# Shaping a nanobody against a Dermacoccus PqqD family protein

The target, a PqqD family protein from Dermacoccus: MTWRIPGDVAVTYDETHERFWALRVGSREPHGLSVHGYVIWQAADGAASTEQVADRIAGEHEVDVTAVRCDVEAFVPHLLDVRLLDEVTA

The starting binder, a 117-residue nanobody: EVQLVESGGGLVQPGRSLTLSCAASGSITRSDFMGWYRQAPGKQRELVAAILRDELFYADSVKGRFTISRDNAKNSIYLQMNSLRPEDTALYYCARLVLFRGSQRYWGQGTQVTVSS

Backbone model:
């Protein structure tokens, strides 16, 4: 039971608005991600829990996990809801 | 405290190349969102190129001509600028965005690039 970024998502960076736009094939609208949101999204690929996502970010950015935990816990459910992240069973 | 120092700017003829360097006084991580911005007189500062981990991002106006890279051993990022045009004339800034809790953007002093006959 892990999360995966679908293989059918196109991503562009919008320099004017300083955000990423992610569009899954078949969706009518792209989803906007801040740079923070983009990092959380990328860290969620292959993760099994929000705790694992937070640990990855904390290690890579050399910050205390408590600094990122709330943001990760708040954002990952949204990524699942808008289908930028899928649950995959082994 | 991290400081950013740009170098490599100058006056060049159209069609020529330059390489800009940005050295950090402290360690940078591959997870930092770093990039090059430029500002021409009377215009807003714009992103030219950015790097986050192994992902590279370019403004449409420079795609195919400019390449950003990182050398972790030298705590540096680079901007290779090929096929320079007069409209590339600007003050070029290195920037680092530190993410998550206490997010701050750090700027270098800038290095001037002038493309003119």
């Amino acid at each position: 039971m892990t999360w995966r970024i679908p293989g059918d998502v196109a991503v562009t960076y919008d320099e004017t608005h300083e955000r990423f736009w992610a569009l899954r094939v078949g969706s009518r609208e792209p989803h906007g991600l801040s740079v923070h949101g983009y990092v959380i999204w990328q860290a969620a690929d292959g993760a099994a829990s929000t705790e694992q996502v937070a640990d990855r970010i904390a290690g890579e950015h050399e910050v205390d996990v408590t600094a990122v935990r709330c943001d990760v816990e708040a954002f990952v459910p949204h990524l699942l809801d808008v289908r930028l992240l899928d649950e995959v069973t082994a | 405290e991290v400081q950013l120092v740009e170098s490599g700017g100058g006056l060049v003829q159209p069609g020529r190349s330059l390489t800009l360097s940005c050295a950090a006084s402290g360690s940078i991580t591959r997870s930092d969102f770093m990039g090059w911005y430029r500002q021409a007189p009377g215009k807003q500062r714009e992103l030219v190129a950015a790097i986050l981990r192994d992902e590279l991002f370019y403004a449409d106006s420079v795609k195919g001509r400019f390449t950003i890279s990182r050398d972790n051993a030298k705590n540096s990022i680079y901007l290779q600028m090929n096929s320079l045009r007069p409209e590339d004339t600007a003050l070029y800034y290195c920037a680092r965005l530190v993410l998550f809790r206490g997010s701050q953007r750090y700027w270098g002093q800038g290095t001037q690039v002038t493309v003119s006959s």

The site spans target helices, which carry Val35, His36, Tyr38, Val39, Glu60 and His61, and strands, which carry Tyr13, Glu18 and Phe20. The nanobody meets it mainly through its binding loops, CDR1, CDR2 and CDR3. Numbering is sequential along each chain, not an antibody scheme, and every mutation is in the binder.

All structures and outcomes here are computed, not measured.

## S31K, L99T and S103Y

Ser31 in CDR1 rests against target Glu60 and His61. In CDR3, Leu99 contacts target Val35, His36 and His61, and Ser103 hydrogen-bonds to target His36. What happens when they become lysine, threonine and tyrosine, respectively?

Result: The combination is expected to hurt. No reliable binding arrangement emerges, and the effect cannot be assigned to any one mutation.

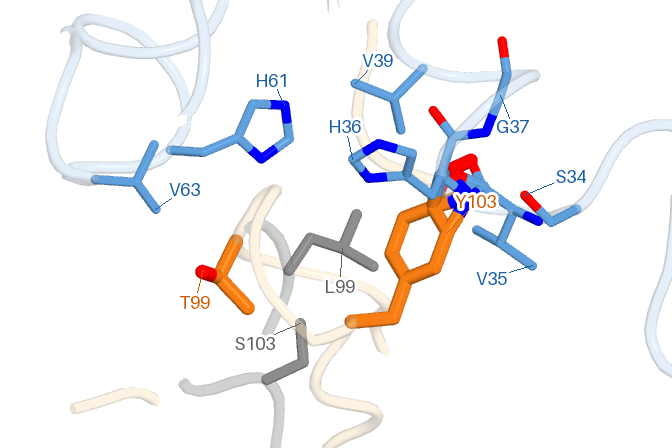
L99T and S103Y near target Val35, His36 and His61, with old side chains gray, new ones orange and target residues blue. These views use one predicted model apiece and draw its polar contacts as dashes; the text goes by what most predictions agree on, which may be fewer bonds.

## E55K

Glu55 in CDR2 only grazes target Tyr38. Does reversing its charge with lysine matter?

Result: Little change is expected, and the starting design stays. Lys55 brushes target Tyr38 and Gln42, while binder Thr29 gains contact with target Glu62. Neither charged side chain seems to contribute much here.

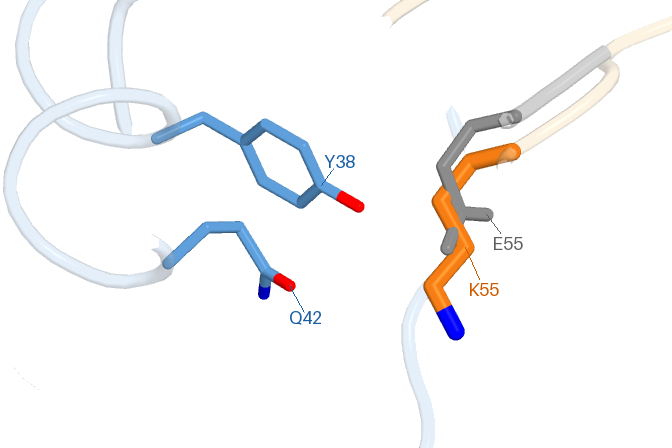
E55K beside target Tyr38 and Gln42.

## F57N

Phe57 in CDR2 lies against target Tyr13 and Phe20. How does a small, polar asparagine fare there?

Result: This mutation is expected to hurt, and the variant cannot be placed on the target with confidence. The target's aromatic rings probably favor another ring as their neighbor.

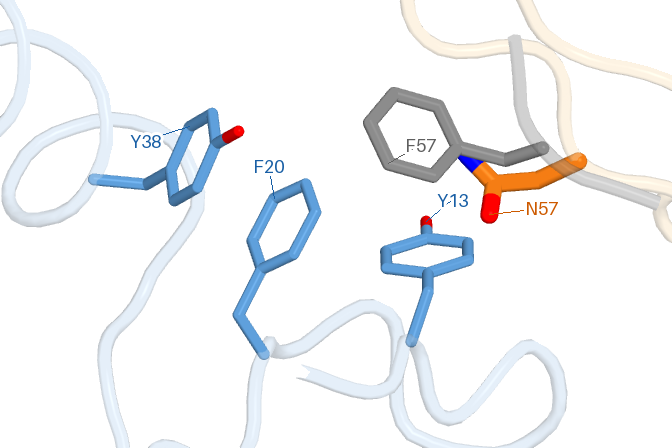
F57N with target Tyr13, Phe20 and Tyr38.

## R53Y

Arg53 in CDR2 forms a salt bridge with target Glu60. What comes of trading that charge for a tyrosine ring?

Result: The trade is expected to help, and this variant becomes the best design so far. Tyr53 settles against target Tyr38, Val39 and Gln42, and binder Ser31 gains a hydrogen bond to target His61. Covering this helical surface may be worth more than a salt bridge that competes with water.

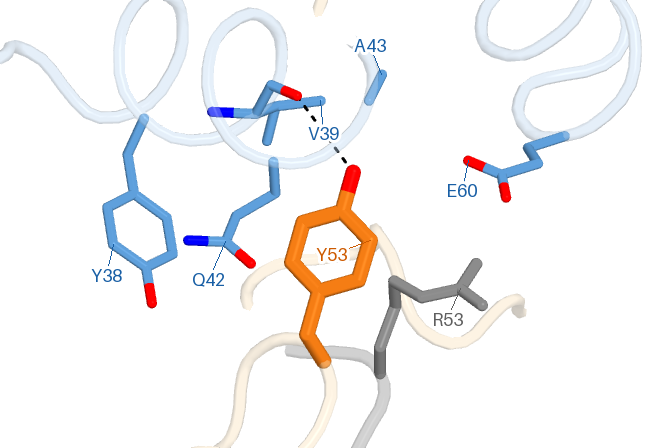
R53Y among target Tyr38, Val39, Gln42 and Glu60.

## Y53G

Tyr53 now covers target Tyr38, Val39 and Gln42. What if glycine removes the side chain altogether?

Result: Removal is expected to hurt. Gly53 makes no lasting target contact, and binder Ser31 loses its hydrogen bond to target His61, although binder Thr29 reaches target Glu62. The likely cost is leaving the helical patch uncovered.

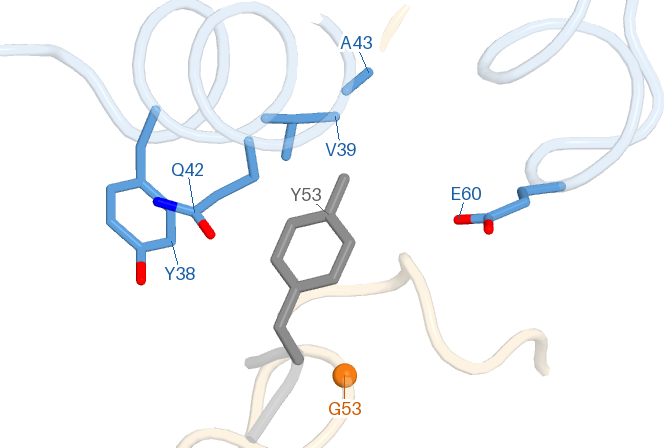
Y53G facing target Tyr38, Val39 and Gln42.

## Y53V

Valine is hydrophobic, short and branched near the backbone. How does it compare with Tyr53 against target Tyr38, Val39 and Gln42?

Result: Valine is expected to hurt badly, and no dependable complex is predicted. Hydrophobicity alone seems insufficient without the reach and flat face of a ring.

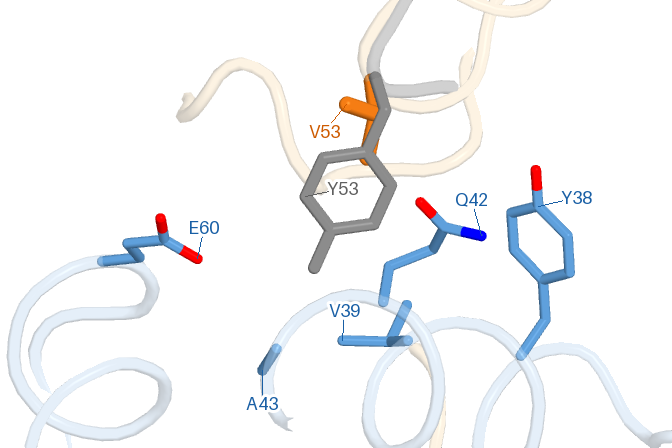
Y53V laid onto the earlier design's pose, near target Tyr38, Val39 and Gln42.

## D32I

Asp32 in CDR1 makes only glancing contact with target His61. What does a hydrophobic isoleucine do in its place?

Result: It is expected to hurt a great deal, leaving the binder's placement uncertain. The faint original contact does not explain this; perhaps Asp32 supports the shape of its own loop.

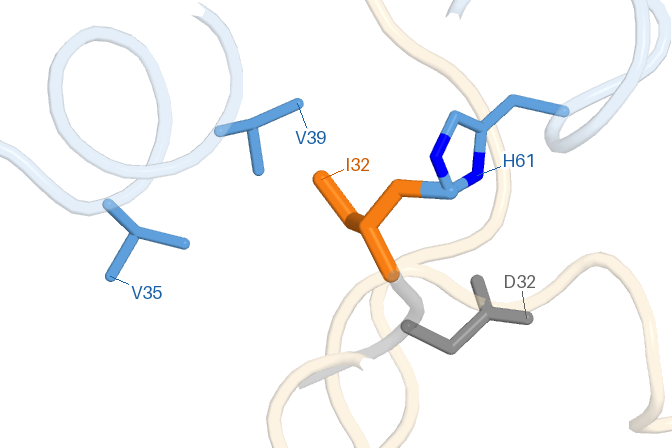
D32I near target Val35, Val39 and His61.

## Y53D

Aspartate puts a short, negatively charged side chain where Tyr53 meets target Tyr38, Val39 and Gln42. How does the design respond?

Result: The mutation is expected to hurt severely, with no trustworthy arrangement to inspect. Aspartate probably covers little of the patch, and nearby target Glu60 may repel it.

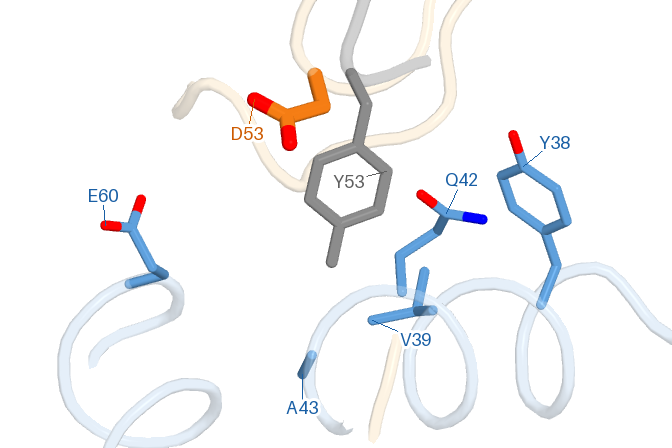
Y53D with target Tyr38, Val39, Gln42 and Glu60.

## F57Y

Phe57 contacts target Tyr13 and Phe20. Tyrosine keeps the ring and adds a hydroxyl. Does that make a difference?

Result: The addition is expected to help, and Tyr57 joins Tyr53 in the best design so far. It lies against target Tyr13 and Glu15 and hydrogen-bonds to Glu15, a plausible source of the gain. Binder Glu55 also settles onto target Val11 and Phe20, while binder Leu47 leaves target Glu15 and binder Ser103 loses its hydrogen bond to target His36.

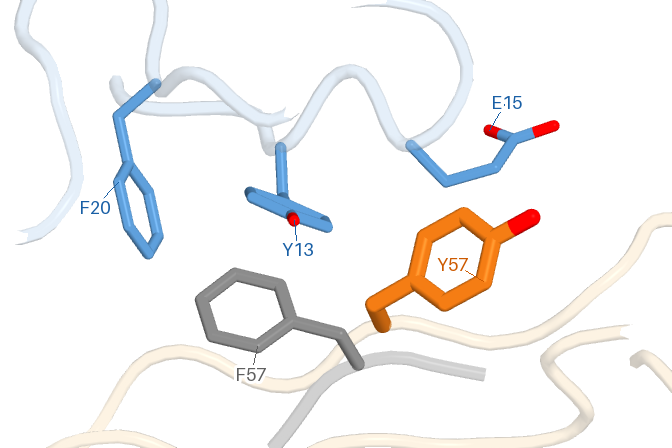
F57Y beside target Tyr13, Glu15 and Phe20.

## L52I

Leu52 in CDR2 sits among target Phe20, Tyr38 and Val39. What follows when isoleucine shifts the side chain's branch point?

Result: The swap is expected to be about neutral and is not kept. Ile52 retains target Phe20 and Tyr38 but loses Val39, suggesting some tolerance for shape among hydrophobic residues of this size.

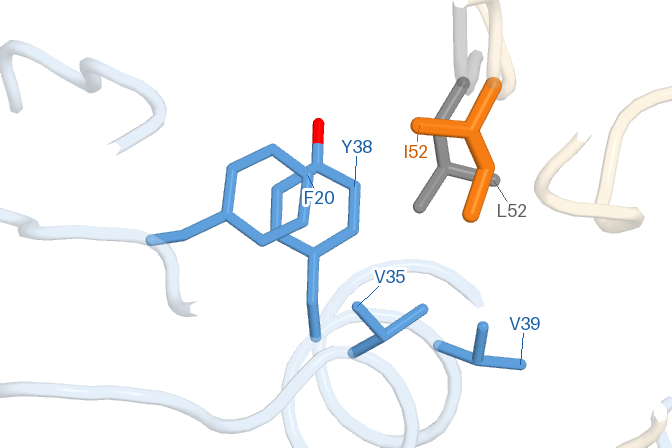
L52I among target Phe20, Val35, Tyr38 and Val39.

## Y53R

Tyr53 still leans on target Tyr38, Val39 and Gln42. With binder Tyr57 in place, how does a return to arginine compare?

Result: Going back is expected to hurt. Arg53 restores the salt bridge to target Glu60, and binder Tyr37 gains a hydrogen bond to target Glu18. Binder Ser31 contacts target Glu60 but loses its hydrogen bond to His61, and binder Leu52 and Glu55 lose target Phe20 and Val11, respectively. The ring may help seat its neighbors too.

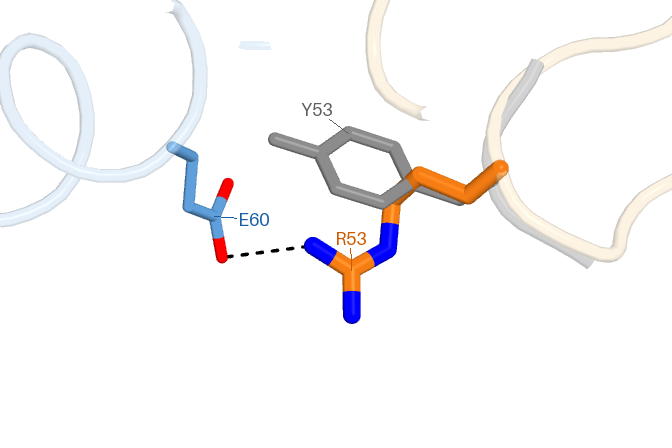
Y53R near target Glu60, with the old binder laid onto the new pose.

## Y57N

Tyr57 touches target Tyr13 and Glu15 and hydrogen-bonds to the latter. Asparagine can also donate hydrogen bonds, so what happens when it takes over?

Result: Asparagine is expected to hurt. It keeps contact with target Tyr13 but appears too short to reach target Glu15, which binder Leu47 now touches again.

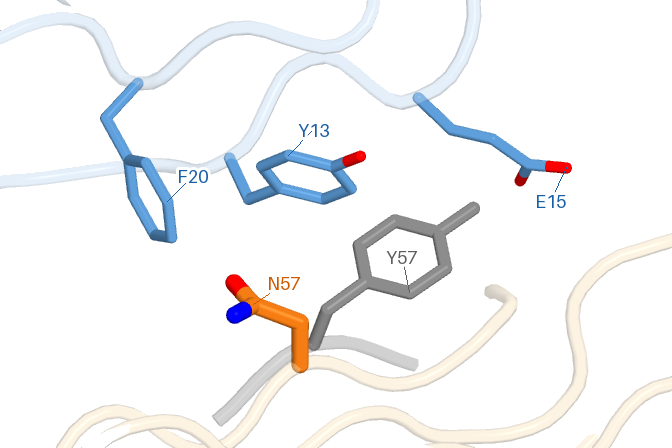
Y57N with target Tyr13, Glu15 and Phe20.

## E55F

In the best design so far, Glu55 rests on target Val11 and Phe20. What is the effect of phenylalanine here?

Result: This mutation is expected to help greatly and is carried forward. Phe55 spreads across target Val11, Thr12, Tyr13 and Phe20. A ring probably suits this largely nonpolar strand surface better than a carboxylate, which is costly to pull out of water.

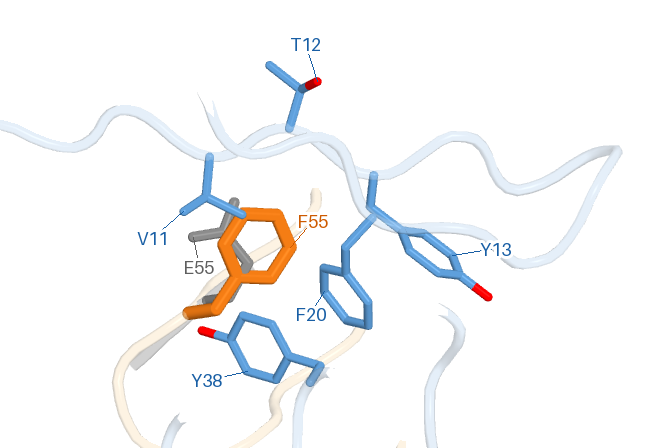
E55F against target Val11, Thr12, Tyr13 and Phe20.

## F33Y, Y53N and F55E

Phe33 in CDR1 contacts target Tyr13, Phe20 and Val35. Binder Tyr53 meets target Val39 and Gln42, and binder Phe55 covers the strand patch. How do tyrosine, asparagine and glutamate fare in their respective places?

Result: Together they are expected to hurt sharply. Tyr33 touches target Tyr13 and Val35 and hydrogen-bonds to Tyr13, but Asn53 only skims target Tyr38 and Gln42, and Glu55 has no stable contact. New hydrogen bonds elsewhere do not compensate. Losing the rings at 53 and 55 probably matters, given the single mutations; the effect of F33Y alone is unknown.

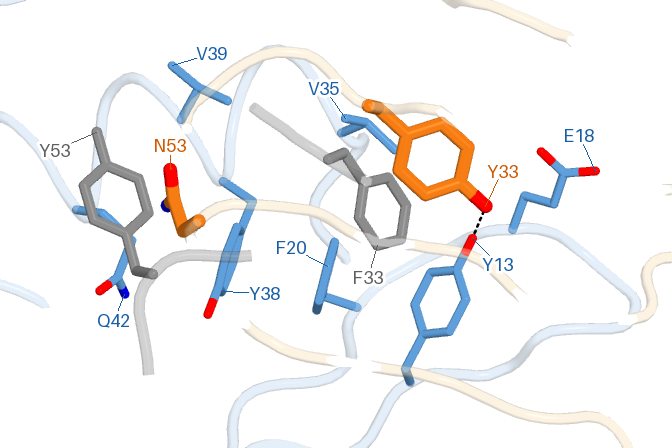
F33Y and Y53N near target Tyr13, Phe20, Val35, Tyr38 and Gln42.

## R30S, F33I and F55N

Arg30 in CDR1 has no persistent target contact, whereas binder Phe33 and Phe55 share target Tyr13 and Phe20. What if the three become serine, isoleucine and asparagine?

Result: This set is expected to hurt heavily, and its binding arrangement is unresolved. Removing both rings may strip the strand patch of its partners, though the mutations cannot be judged separately.

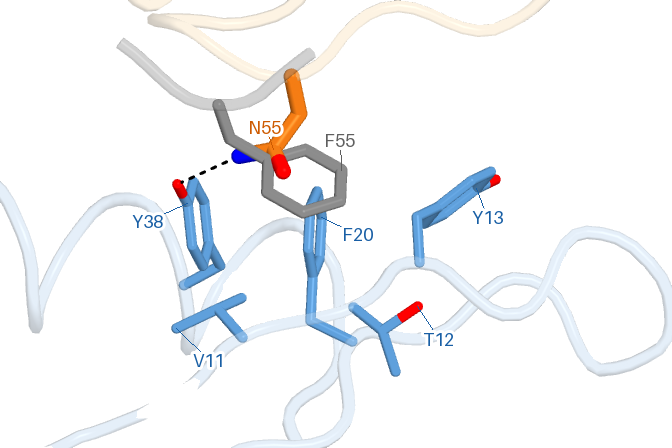
F55N by target Val11, Thr12, Tyr13 and Phe20.

## F55D

Phe55 spans target Val11, Thr12, Tyr13 and Phe20. What does aspartate do there, with nothing else changed?

Result: On its own, it is expected to hurt greatly. Asp55 hydrogen-bonds to target Tyr38 but gives up the strand contacts. That bond apparently cannot replace broad nonpolar coverage.

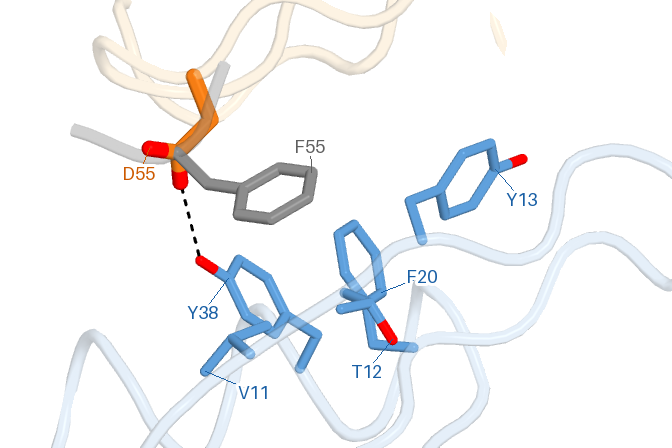
F55D with target Val11, Tyr13, Phe20 and Tyr38.

## T29R, L52I and Q104G

Thr29 in CDR1 grazes target Glu60, binder Leu52 contacts target Phe20, Tyr38 and Val39, and Gln104 in CDR3 has no regular target partner. What do arginine, isoleucine and glycine bring to these positions?

Result: The trio is expected to help, and all three enter the best design so far. Arg29 still only grazes target Glu60, Ile52 keeps target Phe20 and Tyr38, and Gly104 remains unengaged. Binder Ile52 and Leu99 no longer reach target Val39. These contacts do not explain the gain, and although L52I alone is about neutral in an earlier design, no single mutation can be credited.

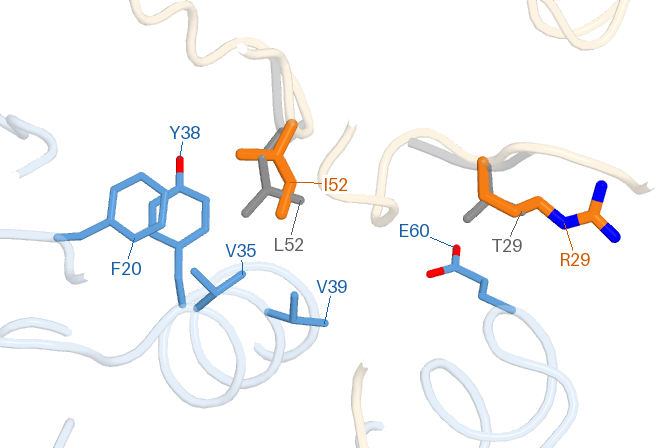
L52I and T29R with target Phe20, Tyr38, Val39 and Glu60.

## Y53R

Tyr53 lies against target Tyr38, Val39 and Gln42 in this design too. How does arginine fare alongside binder Arg29, Ile52 and Phe55?

Result: Arginine is again expected to hurt, so Tyr53 stays. Arg53 touches target Gln42 and forms a salt bridge with Glu60, while binder Arg29 gains a salt bridge to target Glu62 and a hydrogen bond to the Glu60 backbone. These seem not to repay the lost ring contacts and the lost hydrogen bond from binder Ser31 to target His61.

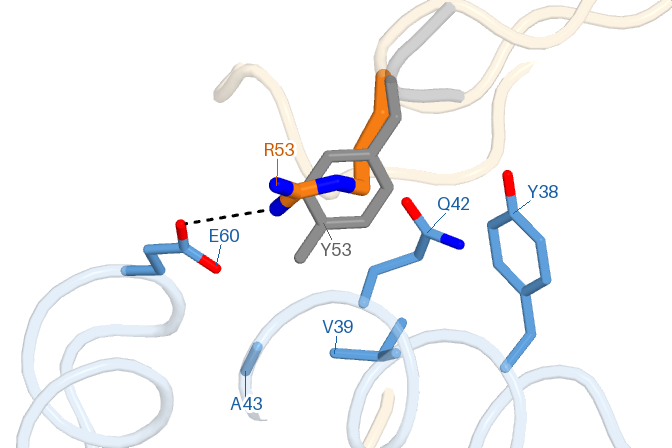
Y53R among target Tyr38, Val39, Gln42 and Glu60.

## The resulting design

The best design overall carries T29R, L52I, R53Y, E55F, F57Y and Q104G. It is predicted to bind far better than the start, with a confidently modelled interface.

Its sequence: EVQLVESGGGLVQPGRSLTLSCAASGSIRRSDFMGWYRQAPGKQRELVAAIIYDFLYYADSVKGRFTISRDNAKNSIYLQMNSLRPEDTALYYCARLVLFRGSGRYWGQGTQVTVSS

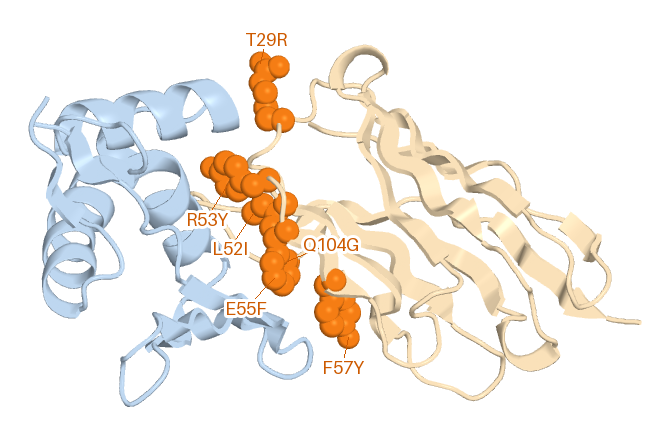
The whole final complex, with the target pale blue, the binder pale orange and side chains that differ from the start as orange spheres.

## What this target wants from a binder

The predictions favor an aromatic CDR2. Tyrosine at 53 covers the target helix at Tyr38, Val39 and Gln42. Phenylalanine at 55 covers target Val11, Thr12, Tyr13 and Phe20, and tyrosine at 57 combines contact with target Tyr13 and a hydrogen bond to Glu15. Binder position 52 accepts leucine or isoleucine.

Around this core, binder Phe33 links the target's strands to its Val35, and binder Ser31 hydrogen-bonds to target Glu60 and His61. In CDR3, hydrophobic Leu97, Leu99 and Phe100 cover the target helices, Arg101 rests on target Val63, and Arg105 pairs with target Glu18. None of these is varied alone, so their preferences are less certain.

The predictions disfavor small or charged residues at binder position 53, acidic ones at 55, asparagine at 57 and isoleucine in place of Asp32. On this surface, they favor keeping a well-seated ring over exchanging it for a salt bridge or hydrogen bond.